# Reading a nanobody interface on a cupin domain-containing protein

The target, a cupin domain-containing protein or one domain of it: MSDATGVHATLADFDETGLALDEAIWREAEWGEMRVGYETYLQDFDDAPLLKGLPNDRCQCPHWGYLLSGRMTVLYADHEEVVEAGEIYYMAPDHTIEIDAGTVLIEFSPKDEFRKTAEVGERNLAELEDKQRETER

The starting binder, a nanobody (VHH): QLQLVESGGGLVQPGGSLRLSCEASGFISFIDANYWYRQAPGKQRELVAFIFANGSTGYADSVKGRFTISRDNAKNTVYLQMNSLRPEDTAIYYCVTLALGDGMFGIYWGKGTPVTVSS

Predicted structure:
């Protein structure tokens, strides 16, 4: 039997949680060499604080996606692009994002590049959460 | 239009239990996920628990082992069983639903139900 095969799913079939924050919940899968994200933003989200330490403090992973609902602003070094509900997008390397509450999207990213950004983001998030607990005393 | 109504909040002593309910009504094509959020006075809203359409669940570390999210699909109702309650669980609890309608996802918030844990 050939092991060459594709995959297809509904959004409801995604069940592996990649991120669960107060602002956002990501369900995700790996399909071939791509990370496939189903991302829900329940509150406003700004990824810039999480990207410190990457080249130019920006994400170097390219993304291809579709905004099912809401609005996202992609910030580059010298300009911004706004993605609205119903739009398909390509997000070039060297960006940060600001995402409005109510946004739902699907996104495809090269898995190895995505992991590089995700690892930095996880470290920065842990540091920010530790700092916040110290100041809330 | 989807509407969410929370119930089951109130005043309870430390160590006690409450069961929150959230009933969804109105036009619903498909409910993809349910969430519970809470907001304590002077704090940002925080995620408490979630349940996806396939039954997968997740919990904030601060409530893991004490709270249980569940769903009755026949009633379009999601529950949060809160056991071993602590004063720091005092907050307004919000039901949140991600639903697909007319080819678009929408995120809907209930009005919240207050929970007070105090001796």
């Amino acid at each position: 039997m050939s092991d060459a095969t594709g995959v297809h799913a509904t959004l409801a079939d995604f069940d592996e949680t990649g991120l669960a924050l107060d602002e956002a919940i990501w369900r995700e899968a790996e399909w071939g060499e791509m990370r496939v994200g189903y991302e829900t933003y329940l509150q406003d989200f700004d990824d810039a604080p999480l990207l410190k330490g990457l080249p130019n403090d920006r994400c170097q992973c390219p993304h291809w996606g579709y905004l099912l609902s809401g609005r996202m602003t992609v910030l580059y070094a010298d300009h911004e692009e706004v993605v609205e509900a119903g739009e398909i997008y390509y997000m070039a390397p060297d960006h940060t994002i600001e995402i409005d509450a109510g946004t739902v999207l699907i996104e495809f990213s090269p898995k190895d590049e995505f992991r590089k950004t995700a690892e930095v983001g996880e470290r920065n998030l842990a540091e920010l959460e530790d700092k916040q607990r110290e100041t809330e005393r | 239009q989807l509407q969410l109504v929370e119930s089951g909040g109130g005043l309870v002593q430390p160590g006690g239990s409450l069961r929150l309910s959230c009933e969804a009504s109105g036009f619903i094509s498909f409910i993809d996920a349910n969430y519970w959020y809470r907001q304590a006075p002077g704090k940002q809203r925080e995620l408490v628990a979630f349940i996806f359409a396939n039954g997968s669940t997740g919990y904030a570390d601060s409530v893991k082992g004490r709270f249980t999210i569940s769903r009755d699909n026949a009633k379009n109702t999601v529950y949060l069983q809160m056991n071993s309650l602590r004063p720091e669980d005092t907050a307004i609890y919000y039901c949140v639903t991600l639903a697909l309608g007319d080819g678009m996802f929408g995120i809907y918030w209930g009005k919240g139900t207050p929970v007070t844990v105090s001796s």

The target site spans helical L11 and A12, strand residues including I25, R27, Y38, T40, L68 and V104, and loop residues including D15, T17, D22 and L42. Numbering is sequential along each chain and follows no antibody scheme.

All structures and binding outcomes here are computed predictions, not measurements. Each design is made from, and compared with, the best so far, called the working design.

## 1. Position 107

What does I to Y at position 107, in the binder's CDR3 loop, do? It is predicted to diminish binding greatly. Isoleucine rests against target T40, L42, G102 and V104, whereas the variant has no reliable pose. The ring may be too bulky here.

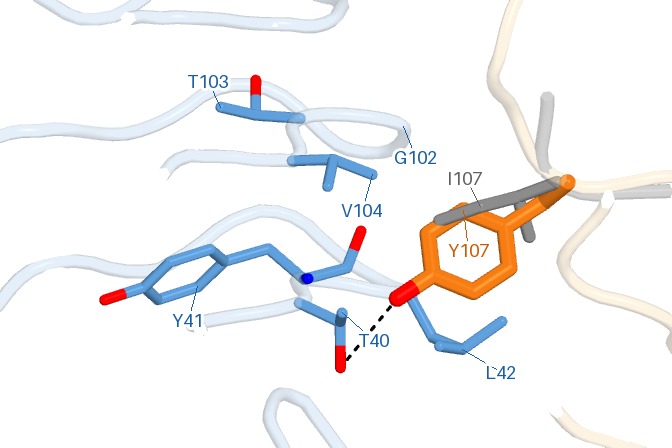
I to Y at position 107, with the old side chain gray, the new one orange, and target residues including T40, L42 and V104 blue. Dashes in these pictures mark polar contacts in a single prediction; a bond that most other predictions lack is treated as absent in the text.

## 2. Position 105

How does F to Y at position 105, in CDR3, fare? The predicted effect is positive, and this becomes the working design. Tyrosine keeps the packing against target L11 and L68 but not V104, while binder D32 gains contact with target A12. These shifts do not clearly explain the gain.

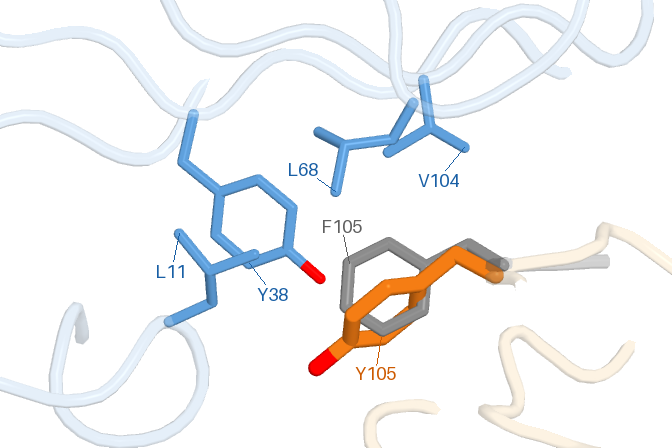
F to Y at position 105, beside target L11, Y38, L68 and V104.

## 3. Position 54

What follows from N to G at position 54, in CDR2? The substitution is predicted to boost binding and is carried forward. Both residues only graze the target, but binder F50 now meets target T17, and binder F52 and S56 engage target D15. Glycine's flexibility may let the loop settle closer.

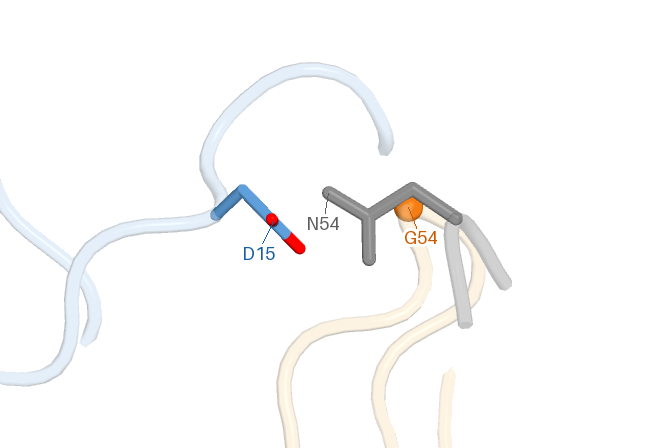
N to G at position 54, beside target D15.

## 4. Positions 35 and 50

What about Y to V at position 35, in CDR1, with F to L at position 50, in CDR2? The predicted effect is strongly negative. Between them, the rings cover target T17, I25 and L42, while their smaller replacements only brush I25 and A20. Lost packing is a likely cause, though neither substitution is isolated.

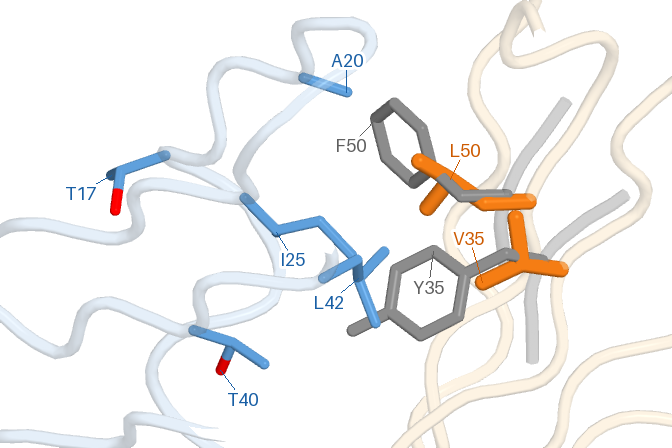
Y to V at position 35 and F to L at position 50, near target T17, A20, I25 and L42.

## 5. Position 29

Does S to D at position 29, in CDR1, matter? Predicted binding is about the same, so serine stays. Neither residue holds a lasting contact with the target, which probably leaves the new charge without a partner.

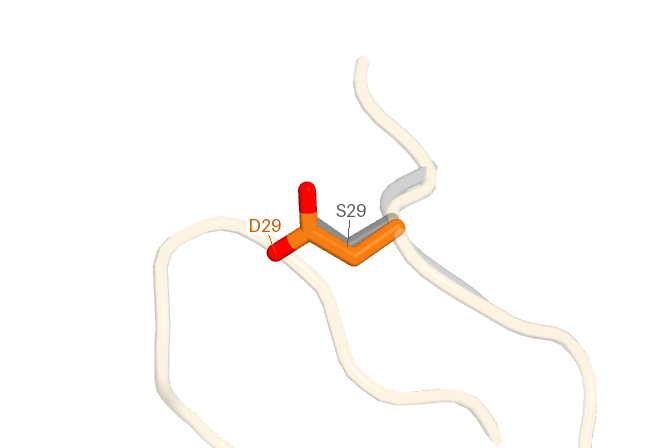
S to D at position 29, with no target residue near enough to draw.

## 6. Position 35

How does Y to R at position 35 turn out? It is predicted to diminish binding sharply, and the variant cannot be placed with confidence. Tyrosine lies against target I25 and L42, a nonpolar surface that probably suits a charged side chain poorly.

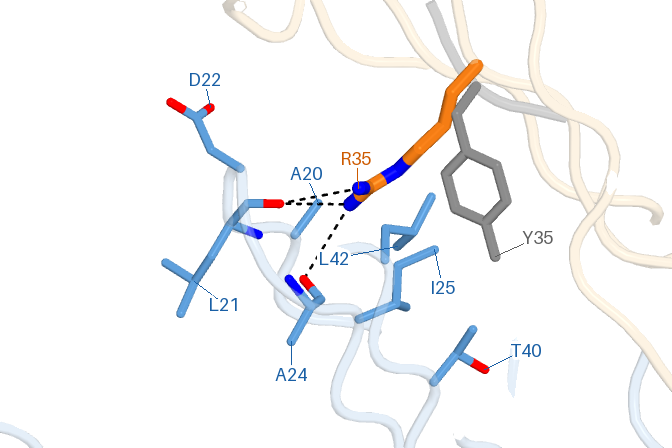
Y to R at position 35, near target D22, I25, T40 and L42.

## 7. Position 98

What comes of L to I at position 98, in CDR3? The predicted effect is strongly negative. Leucine lightly touches target R27, Y38, T40 and V104. Isoleucine presses against T40, but binder I107 loses its packing there, and binder D32 loses target A12. Branching nearer the backbone may disturb the surrounding fit.

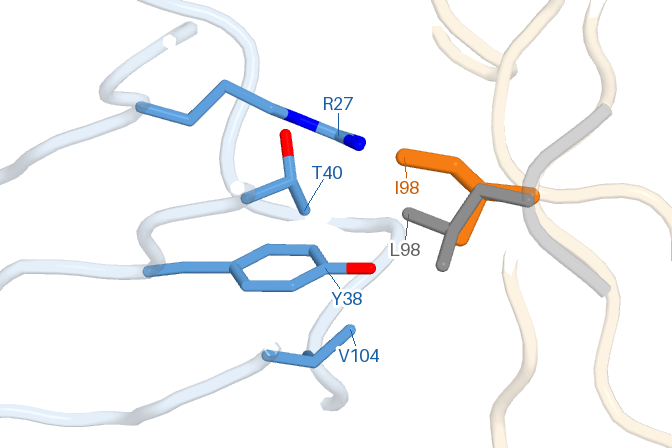
L to I at position 98, among target R27, Y38, T40 and V104.

## 8. Positions 52 and 107

What if F to N at position 52, in CDR2, accompanies I to Y at position 107? The pair is predicted to diminish binding greatly, with no dependable pose. Binder F52 ordinarily covers target D15, I25 and R27. Tyrosine at 107 fares badly alone in design 1, so asparagine's share is unknown.

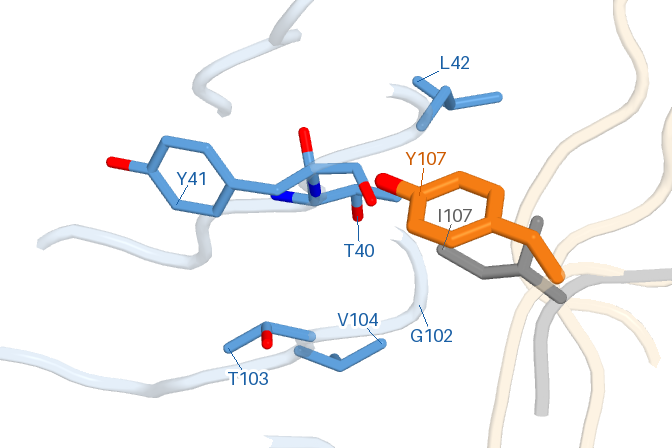
I to Y at position 107, overlaid on the earlier design's pose near target T40, L42, G102 and V104.

## 9. Positions 52 and 96

How do F to Y at position 52 and V to I at framework position 96 combine? Their predicted effect is strongly negative. The original residues pack against target D15, I25 and R27, and against L42, respectively, while the variant's placement is uncertain. Either enlargement might crowd the interface.

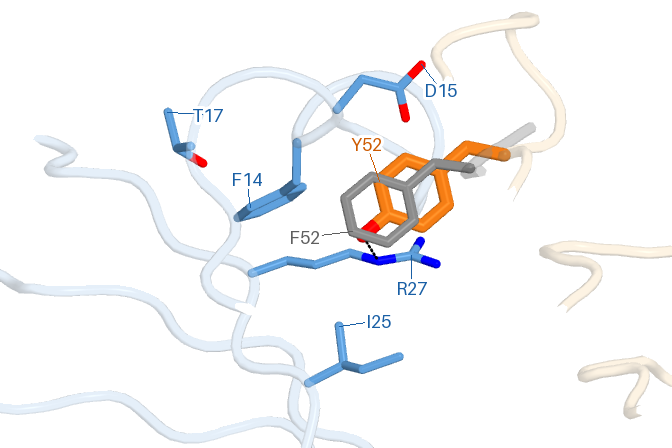
F to Y at position 52, near target D15, T17, I25 and R27.

## 10. Position 35

Where does Y to I at position 35 lead? It is predicted to diminish binding greatly. Isoleucine still reaches target I25 and L42, but binder D32 loses target A12, and binder S56 loses packing and a hydrogen bond with target D15. Tyrosine's shape may help seat the wider interface.

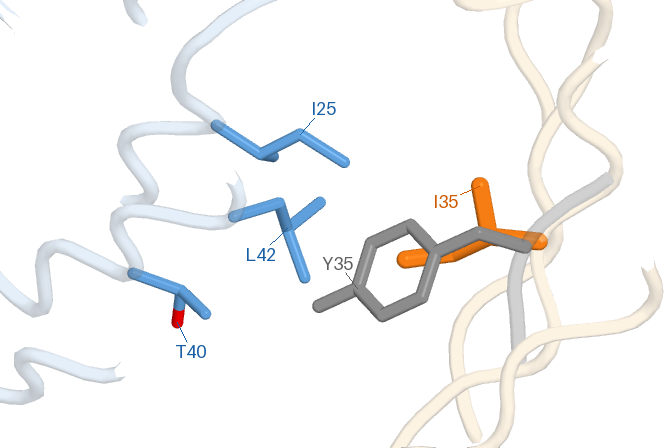
Y to I at position 35, beside target I25, T40 and L42.

## 11. Positions 104 and 105

What happens in CDR3 with M to E at position 104 and Y to L at position 105? Together they are predicted to boost binding, and both enter the working design. Position 104 has no stable target contact either way. Tyrosine by now only skims target L11, Y38 and S69, and leucine adds light touches on L68 and V104. Neither substitution can be credited alone.

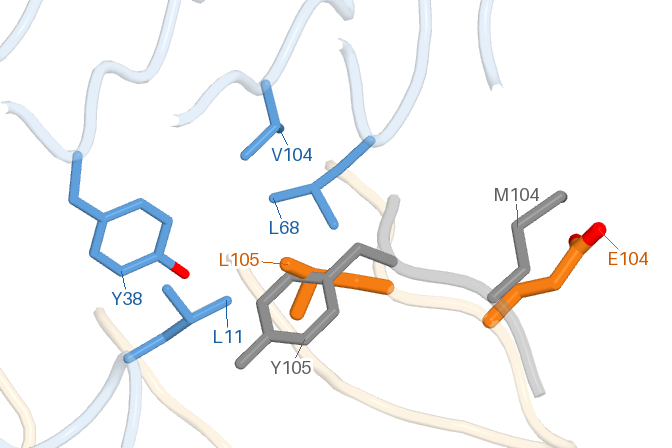
M to E at position 104 and Y to L at position 105, with target L11, Y38, L68 and V104.

## 12. Position 50

What does F to T at position 50 bring? The predicted effect is negative. Phenylalanine spans target T17, A20 and I25, whereas threonine just grazes I25. Binder L47, F52 and S56 also lose contacts, suggesting that the ring supports its neighbours.

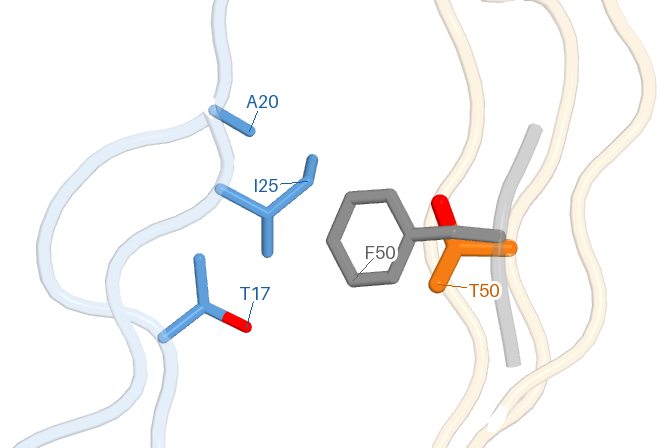
F to T at position 50, beside target T17, A20 and I25.

## 13. Position 56

How does S to N at position 56, in CDR2, compare? The predicted effect is about neutral, and serine remains. Asparagine keeps the backbone-mediated hydrogen bonds with target D15 and trades another bond to D15 for one to target T17, apparently an even exchange.

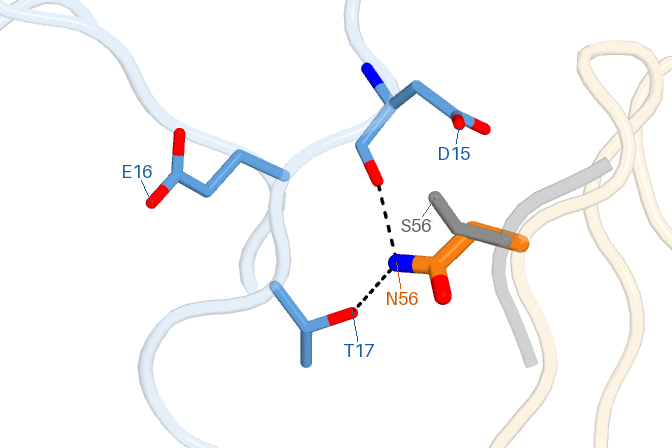
S to N at position 56, beside target D15, E16 and T17.

## 14. Position 105

And L to W at position 105? Predicted binding hardly moves, so leucine stays. Tryptophan packs against target L11 and L68, which leucine only brushes. Fuller contact here evidently need not bring an advantage.

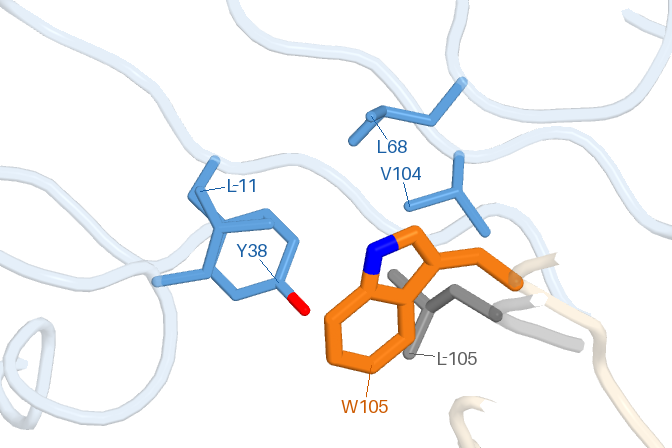
L to W at position 105, near target L11, Y38, L68 and V104.

## 15. Position 107

What does I to Y at position 107 do in the current working design? It is again predicted to diminish binding greatly. Isoleucine nestles against target T40, G102 and V104, while the variant finds no trustworthy pose, reinforcing the inference that space is limited.

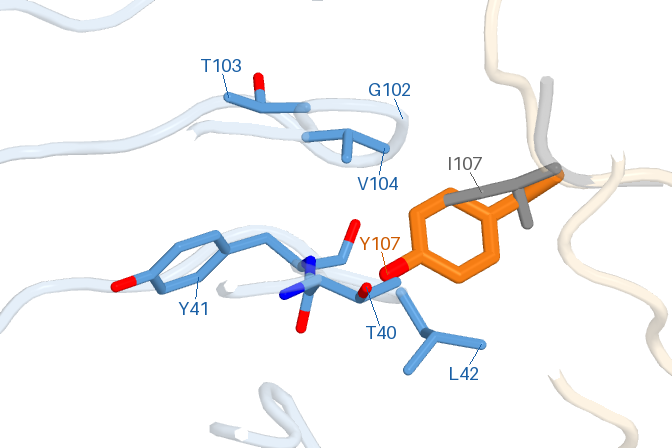
I to Y at position 107, overlaid on the earlier design's pose beside target T40, G102 and V104.

## 16. Position 30

What results from F to L at position 30, in CDR1? Predicted binding is essentially unchanged, and phenylalanine is retained. Packing against target A12 fades to a light touch, so that contact probably contributes little.

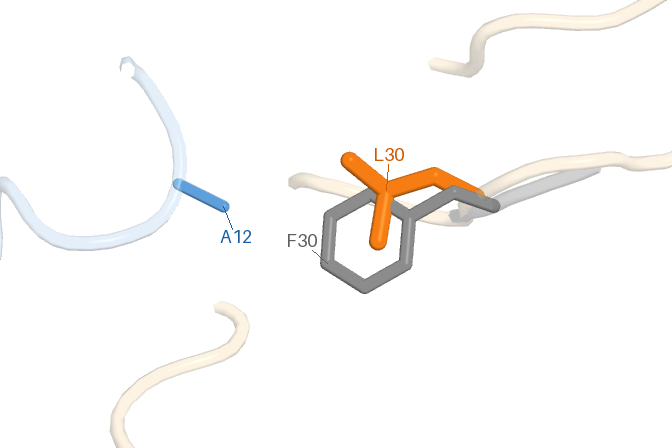
F to L at position 30, beside target A12.

## 17. Position 55

How does G to H at position 55, in CDR2, play out? The predicted effect is roughly neutral, so glycine stays. Both residues scarcely reach target D15, suggesting that histidine finds room but no useful partner.

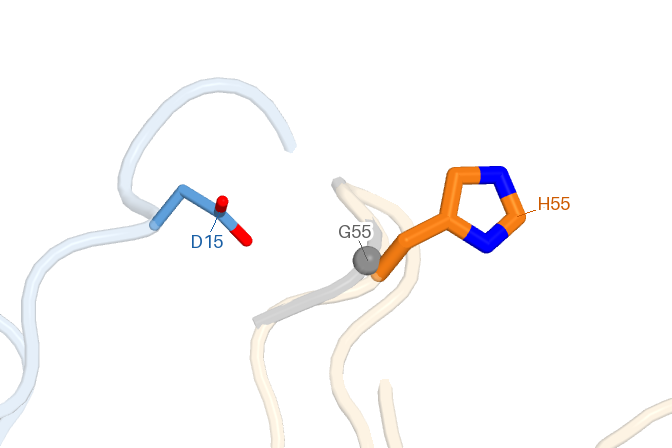
G to H at position 55, beside target D15.

## 18. Positions 33 and 52

What of A to L at position 33, in CDR1, with F to D at position 52? The predicted effect is strongly negative, and no convincing pose emerges. Alanine grazes target R27, while phenylalanine covers target D15, T17, I25 and R27. Crowding, lost ring packing or charge repulsion from D15 could each contribute.

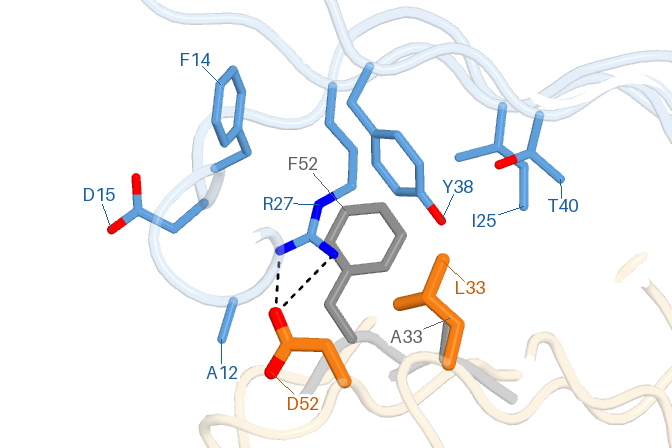
A to L at position 33 and F to D at position 52, near target D15, I25, R27 and Y38.

## The best design and what the target wants

Design 11 ranks best overall: QLQLVESGGGLVQPGGSLRLSCEASGFISFIDANYWYRQAPGKQRELVAFIFAGGSTGYADSVKGRFTISRDNAKNTVYLQMNSLRPEDTAIYYCVTLALGDGELGIYWGKGTPVTVSS

Relative to the start, it carries N to G at position 54, M to E at position 104 and F to L at position 105, which together are predicted to boost binding greatly.

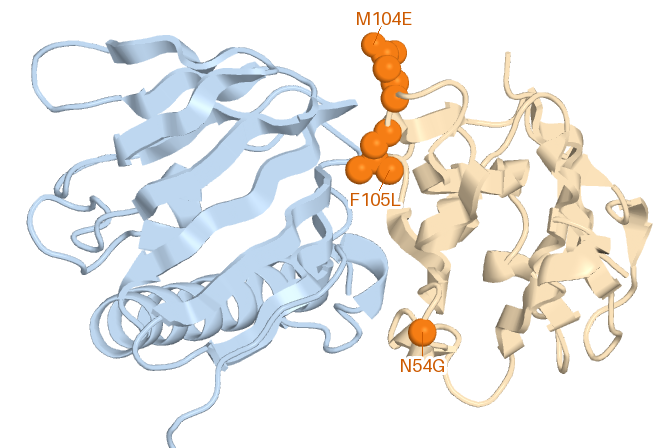
The whole final complex, with the target pale blue, the binder pale orange and side chains that differ from the start as orange spheres.

The predictions favor an aromatic core of binder Y35, F50 and F52 around target I25, with L98 and I107 near target T40 and V104. Evidence for F52 is less direct, since it changes only in pairs. They also favor glycine at 54 and a hydrogen-bonding serine or asparagine at 56, facing target D15. Alongside E104, position 105 takes leucine or tryptophan about equally well.

The modelled interface also includes a salt bridge from binder D32 to target R27, and hydrogen bonds from the binder's framework to target D22 and Q43, though no design tests them directly. Binder positions 29, 30 and 55 tolerate the substitutions tried. The predictions argue against smaller or charged replacements at 35, smaller ones at 50, isoleucine at 98 and tyrosine at 107.